# Design review: a nanobody against a RelE/ParE family toxin

The target is a type II toxin-antitoxin system RelE/ParE family toxin from Corynebacterium.

Target sequence: MAGGFMYRNQIRWYAPGGESDPVSKREFKALSKEGQGALGAKLKRLAKAEIGVQDLRHIRGELYEVRVQVGGNHYRAMLIQDSPVHYIIL

Starting nanobody, numbered sequentially along the chain: QVQLVESGGGLVQAGGSLRLSCAASRRTDSFGAMAWFRQAPGKEREFVAKIYTDDDSTTYGDSVKGRFTISRDKGKNTVYLQMDSLKPEDTAVYYCAAADFPFILLDRSGFDYWGQGTQVTVSS

This is the structural model for those sequences.
């Protein structure tokens, strides 16, 4: 495998039609800059395998919640774990 | 607004080399990742290479591994694509792309900003 193993997990927007601007991406981009920054930072740690599903709230089956709190505001994203190294943001 | 402008494209013989540049309107460190894509006539836009700006780690499409190198000048506005051992099938318009966050970077939906493209033509 090539260098760059720091990003061991792959995260994708839910885009069943292969669309370039899926709803999940639009919803994330509609968050405040604070929300995008805080959720983005935690998603980056997941992508680098610095955290895993054991650090997320398990909802049911393969469904997990990434949650962050900044300055009294709460931001959430729902994820499906599609394989041990692959996540889909809903 | 973010602007990305590619340059360095042109005509080159098979086996030759070219270096593409992408000038961004901000420092490349302000993005989570930058990438090159390409599109041949009648084909879909294809991932070529990406670089994560926090650690400069890189990923390549299978068809270019070992021949192409993505890089950037740390603290500057420019990302590069060094293309060696060029083949006629590398003929395409090459696009620079950037993403605010470094997740989902192998397809177009992962990238937020796009350049207008530069033509690379490899003759046999």

Every structure and effect described here comes from a computed prediction of the complex, not from measurement.

## CDR2 and the CDR3 loop

Step 1 makes two replacements in the nanobody: Tyr52→Ile in CDR2 and Ile104→Ala in CDR3. Tyr52 rests against target Tyr7, and Ile104 lies along the target strand Ile11, Arg12 and Trp13. The pair is predicted to improve binding and becomes the baseline, the design on which later steps build. Both positions keep their partners, and Ala104 adds a backbone-to-backbone hydrogen bond with target Ile11. Nanobody Leu106 and Ser109 also gain contact with target Arg12 and Pro22, respectively. A smaller side chain may let the loop approach the strand, but neither replacement is tested alone.

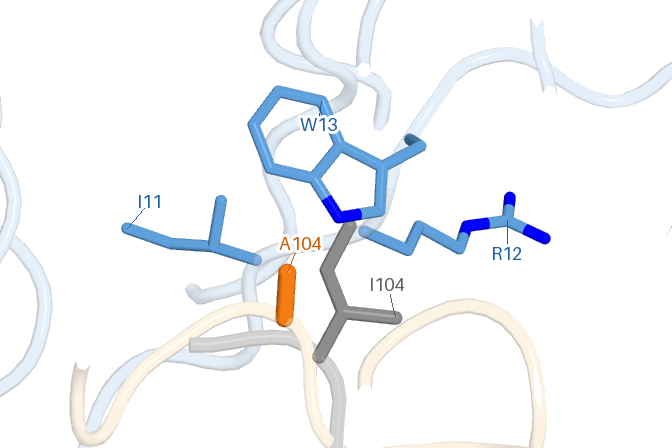
Ile104→Ala beside target Ile11, Arg12 and Trp13, with the old side chain gray, the new one orange and target residues blue. Here and below, any dashes link polar atoms that lie close in one sampled model; some don't hold up in repeat predictions, and the text doesn't count them.

Step 2 combines Pro102→Arg and Ser109→Ala in CDR3. Pro102 touches target Tyr7 and Lys44, while Ser109 meets target Ser20 and Pro22 and hydrogen bonds through its backbone to Lys25. Computed binding goes down sharply, with no reliable placement of the nanobody. Arginine may be repelled by target Lys44, and alanine removes a hydroxyl, but their effects are not separated here.

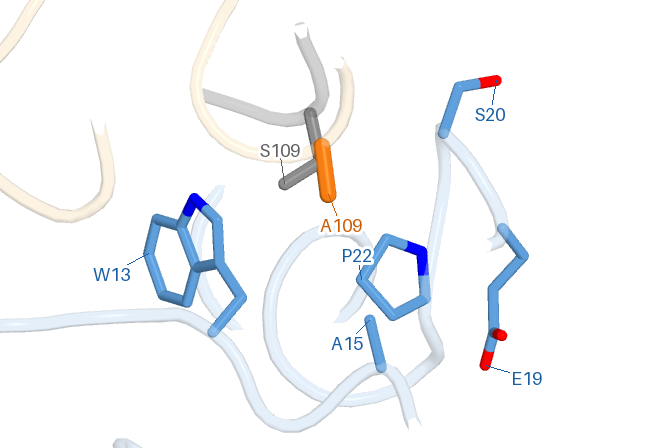
Ser109→Ala near target Trp13, Glu19, Ser20 and Pro22.

Step 3 pairs Phe103→Tyr with Arg108→Gln. Phe103 sits among target Trp13, Gly40, Leu43 and Lys44, and Arg108 touches target Ser20. The predicted effect is strongly negative, and the bound arrangement is uncertain. A hydroxyl may be costly to bury in the largely nonpolar site around position 103, though losing the arginine could also matter.

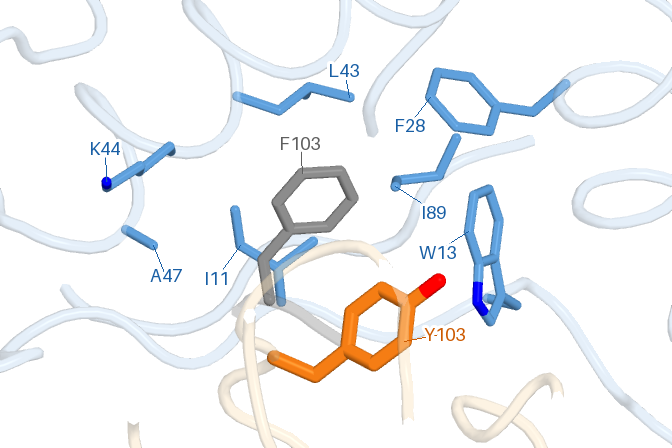
Phe103→Tyr laid onto the earlier design's pose, among target Ile11, Trp13, Phe28, Leu43 and Lys44.

Step 4 makes Pro102→Tyr and Phe103→Met, changing neighbors that together cover target Tyr7, Trp13, Gly40, Leu43 and Lys44. This is predicted to impair binding severely, and no dependable complex emerges. Trading a rigid proline and a flat ring for more flexible residues plausibly spoils the loop's fit.

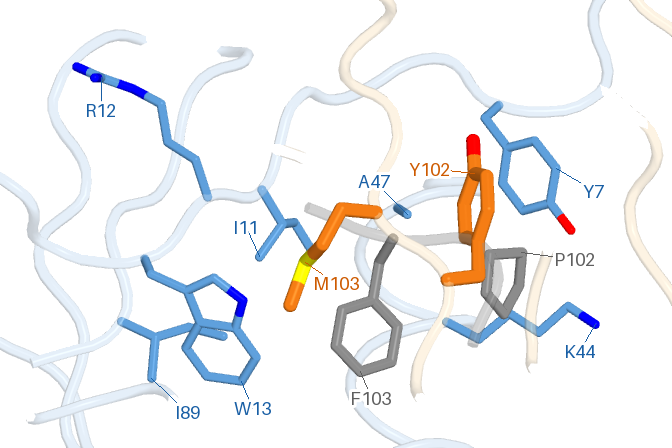
Pro102→Tyr and Phe103→Met with target Tyr7, Ile11, Trp13 and Lys44.

## CDR2 and the target's N-terminal loop

Step 5 is Asp54→Asn. The aspartate lies against target Tyr7, hydrogen bonds to it and forms a salt bridge with target Lys44. Computed binding falls steeply, leaving no trustworthy contacts to inspect. Asparagine is nearly the same size but neutral, so the negative charge is probably what this position needs.

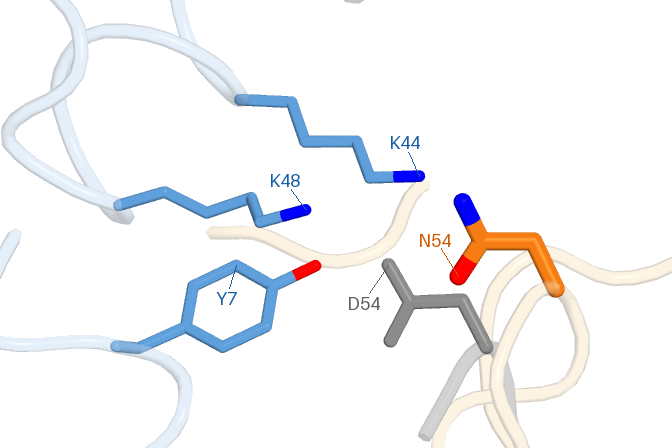
Asp54→Asn beside target Tyr7, Lys44 and Lys48.

Step 6 tries Ser57→Asn, where the serine has no consistent contact with the target. Predicted binding is essentially unchanged, and the baseline keeps serine. Asn57 reaches target Gly4 and Phe5, while nanobody Phe103 loses contact with target Trp13, so the gain and loss may cancel.

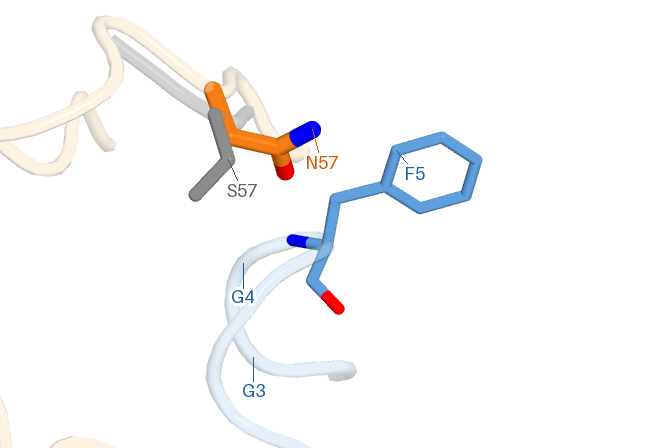
Ser57→Asn beside target Gly3, Gly4 and Phe5.

## Around the target's lysines

Step 7 makes Asp100→Tyr at a CDR3 residue that forms a salt bridge with target Lys29. The replacement is predicted to diminish binding greatly, and the nanobody's position becomes uncertain. The likely cause is the lost charge pair, perhaps compounded by the ring's bulk.

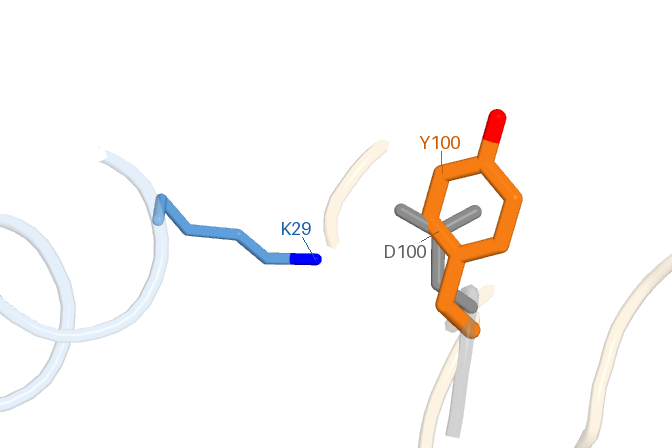
Asp100→Tyr laid onto the earlier design's pose, next to target Lys29.

Step 8 combines Ala104→Pro and Ser109→Asp. Ala104 lies along the target strand, bonded to the backbone of Ile11, and Ser109 contacts target Ser20, Pro22 and Lys25. Computed binding drops far below the baseline, without a credible bound structure. Proline has no amide hydrogen and pairs poorly with a strand, while aspartate brings negative charge near target Glu19. Either could be responsible.

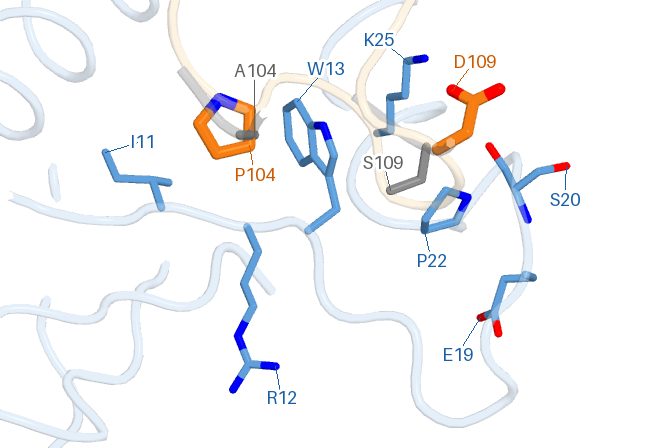
Ala104→Pro and Ser109→Asp laid onto the earlier design's pose, with target Ile11, Trp13, Glu19, Ser20 and Lys25.

Step 9 introduces Pro102→Leu where the proline ring meets target Tyr7 and Lys44. The predicted effect is large and negative, and the complex cannot be modelled with confidence. Leucine is also nonpolar, which suggests that proline contributes through its compact shape or its restraint of the backbone.

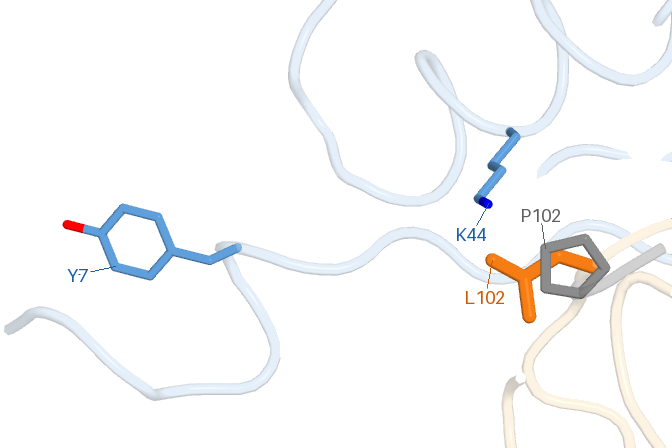
Pro102→Leu beside target Tyr7 and Lys44.

Step 10 tests Asp54→Leu at the CDR2 partner of target Tyr7 and Lys44. It is predicted to impair binding heavily, with no settled placement. Leucine branches like aspartate but offers neither charge nor side-chain hydrogen bonding, consistent with a need for the carboxylate.

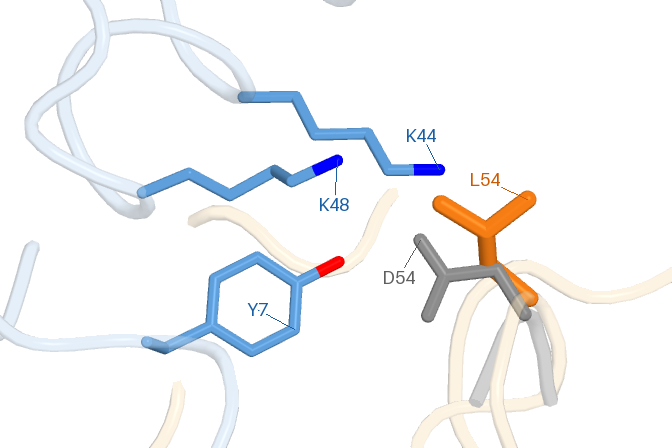
Asp54→Leu with target Tyr7, Lys44 and Lys48.

Step 11 joins Pro102→Leu to Ser109→Asn. The proline touches target Tyr7 and Lys44, and the serine contacts target Ser20, Pro22 and Lys25. Computed binding goes down, though less than with Leu102 alone, and the baseline stands. Leu102 keeps only target Tyr7. Asn109 bonds through its backbone to target Trp13 and Lys25, bonds to the backbone of target Glu19 and touches Pro22. Elsewhere, nanobody Phe101 gains target Gly37 and nanobody Leu106 loses target Arg12. The asparagine's hydrogen bonds may partly offset the loss of proline.

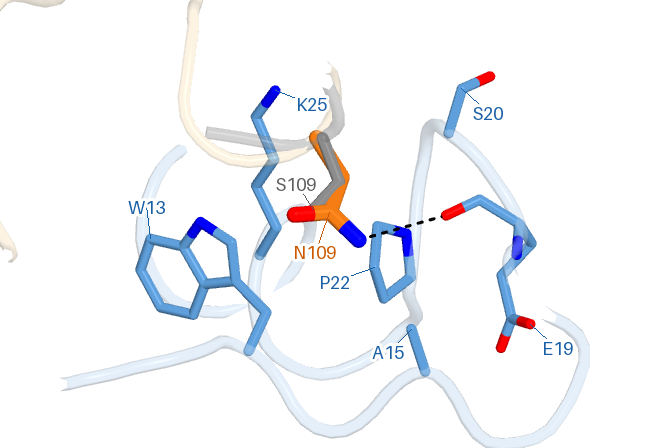
Ser109→Asn among target Trp13, Glu19, Pro22 and Lys25.

Step 12 makes Pro102→Arg by itself, again at the contact with target Tyr7 and Lys44. It is predicted to diminish binding sharply and yields no reliable complex. Arginine alone is therefore enough to account for step 2. Charge repulsion may contribute, but the missing proline is common to every unfavorable variant at this position.

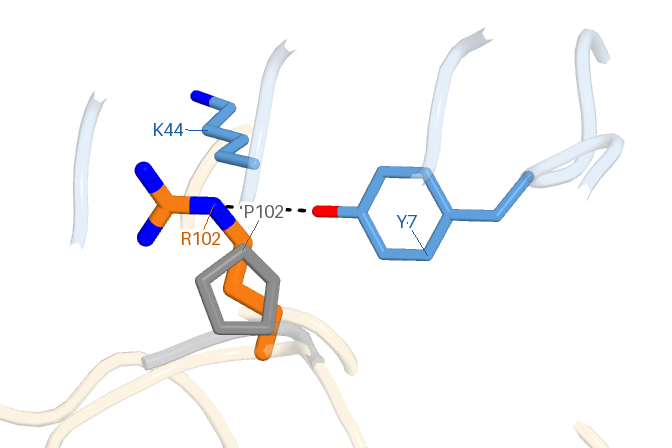
Pro102→Arg beside target Tyr7 and Lys44.

## CDR2 and CDR3 together

Step 13 combines Ser57→Asn with Phe111→Tyr. Ser57 lacks a stable target partner, and Phe111 bonds through its backbone to target Lys25. The pair is predicted to boost binding, and both replacements enter the baseline. Asn57 touches target Phe5, Tyr111 keeps the backbone bond, and nanobody Asp55 gains a hydrogen bond to the backbone of target Met6. Nanobody Phe103, Ala104 and Leu106 lose contact with target Gly40, Trp13 and Arg12, respectively. Since Asn57 alone is neutral, Tyr111 appears to matter, by itself or in combination, although its contacts do not explain why.

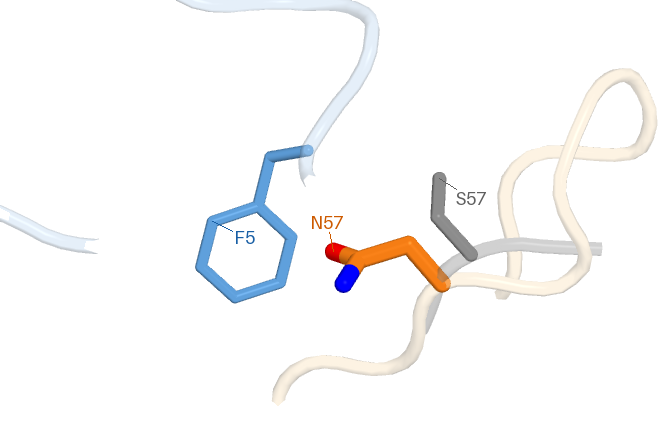
Ser57→Asn next to target Phe5.

Step 14 makes Asp54→Phe and Phe101→Arg. In this baseline Asp54 engages target Tyr7, Lys44 and Lys48, and Phe101 rests on the target helices at Phe28 and Gly40. Computed binding goes down steeply, and no convincing arrangement remains. Removing an acid and adding a base probably suits this lysine-rich surface poorly, and the aromatic contact at position 101 is given up too.

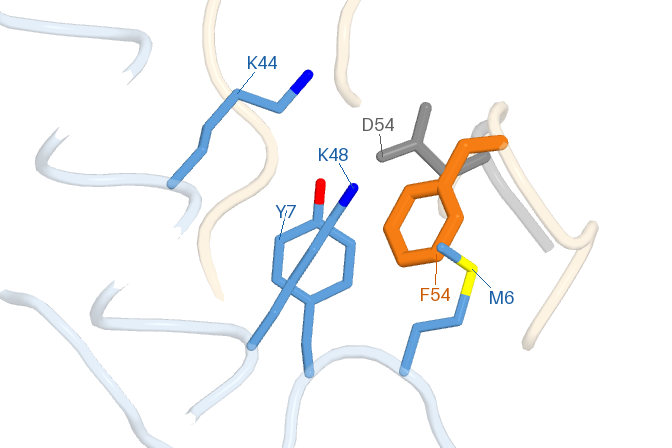
Asp54→Phe laid onto the earlier design's pose, with target Met6, Tyr7, Lys44 and Lys48.

Step 15 pairs Asn57→Ser with Ala104→Leu. Asn57 touches target Phe5, and Ala104 pairs with the backbone of target Ile11. The predicted effect is strongly negative. Leu104 keeps the backbone bond and touches target Gln10 and Arg12, while Ser57 makes no lasting contact. Nanobody Asp55 loses its bond to target Met6 and nanobody Phe103 loses target Trp13, though nanobody Asp112 gains packing against target Lys29. Leucine may displace CDR3 while serine loosens CDR2, but their shares are unknown.

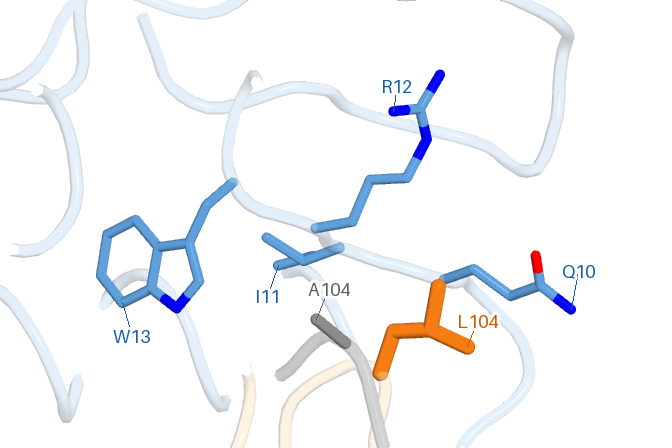
Ala104→Leu along target Gln10, Ile11, Arg12 and Trp13.

## CDR3 against the target's helices and strand

Step 16 makes Phe101→Asn and Phe103→Leu. The first ring touches target Phe28 and Gly40, and the second touches target Ile11, Trp13 and Leu43. Together the replacements are predicted to impair binding severely, leaving the geometry unresolved. The smaller side chains, one of them polar, probably cannot cover this hydrophobic surface as the rings do.

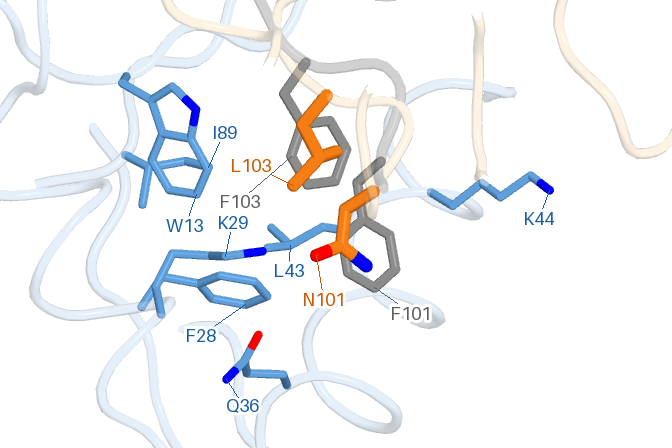
Phe101→Asn and Phe103→Leu among target Trp13, Phe28, Gln36, Leu43 and Lys44.

Step 17 is Asp107→Glu, at a residue with no persistent target contact. Computed binding goes up substantially, and the variant becomes the baseline. Glu107 forms a salt bridge with target Arg12. The charge is unchanged, so the extra methylene likely supplies the reach that aspartate lacks.

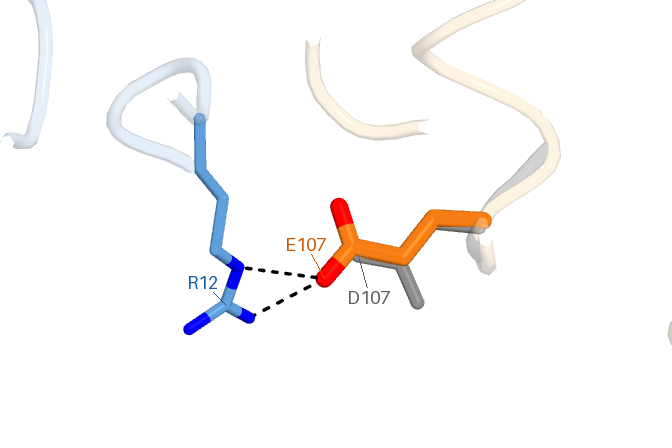
Asp107→Glu beside target Arg12.

Step 18 tries Phe101→Tyr, where the ring now touches target Phe28, Gln36, Gly40 and Lys44. The predicted effect is about neutral, so phenylalanine stays. Tyr101 still lies against target Phe28, Gly40 and Lys44, and hydrogen bonds to the backbone of target Gln36. That bond may only repay the cost of removing water from the hydroxyl.

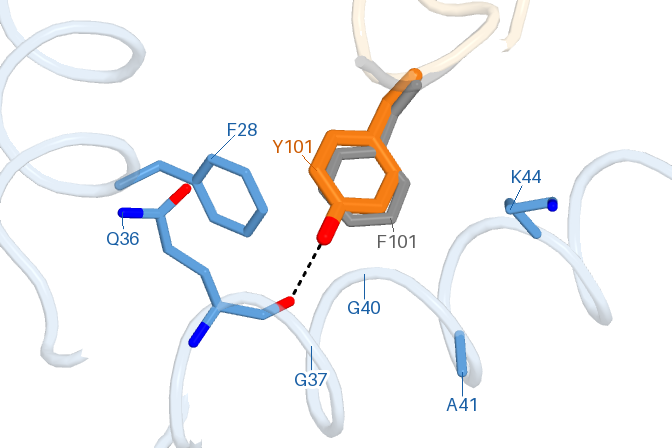
Phe101→Tyr among target Phe28, Gln36, Gly40 and Lys44.

## The whole interface

The best design is the baseline from step 17, carrying Tyr52→Ile, Ser57→Asn, Ile104→Ala, Asp107→Glu and Phe111→Tyr. Its computed binding is far above that of the start, and its interface is predicted with confidence.

Final sequence: QVQLVESGGGLVQAGGSLRLSCAASRRTDSFGAMAWFRQAPGKEREFVAKIITDDDNTTYGDSVKGRFTISRDKGKNTVYLQMDSLKPEDTAVYYCAAADFPFALLERSGYDYWGQGTQVTVSS

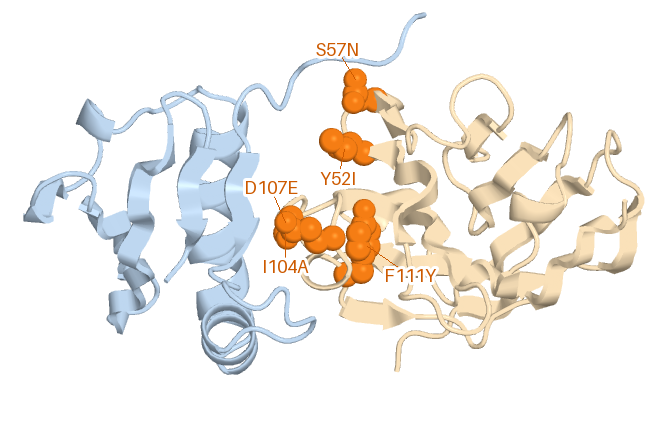
The final complex, with the target pale blue, the nanobody pale orange and side chains that differ from the start as orange spheres.

The predictions favor a nonpolar CDR3 core. Nanobody position 101 takes phenylalanine or tyrosine against target Phe28 and Gly40, Pro102 fits beside target Tyr7 and Lys44, and Phe103 sits among target Ile11, Trp13 and Leu43. A small residue at 104 suits backbone pairing with target Ile11. The evidence for Phe103 and Ala104 comes only from paired replacements, as does the benefit of Ile52, Asn57 and Tyr111.

Around that core, the predictions favor acids that reach the target's basic residues: nanobody Asp54 for target Lys44 and Lys48, Asp100 for target Lys29, and the longer Glu107 for target Arg12. Nanobody Asp112 also pairs with target Lys25 and Lys29, though it is never varied. The predictions argue against removing the charge at 54 or 100 and against replacing Pro102. More tentatively, they disfavor giving up the rings at 101 and 103, adding a hydroxyl at 103, placing bulk or proline at 104, and bringing arginine near the target's lysines.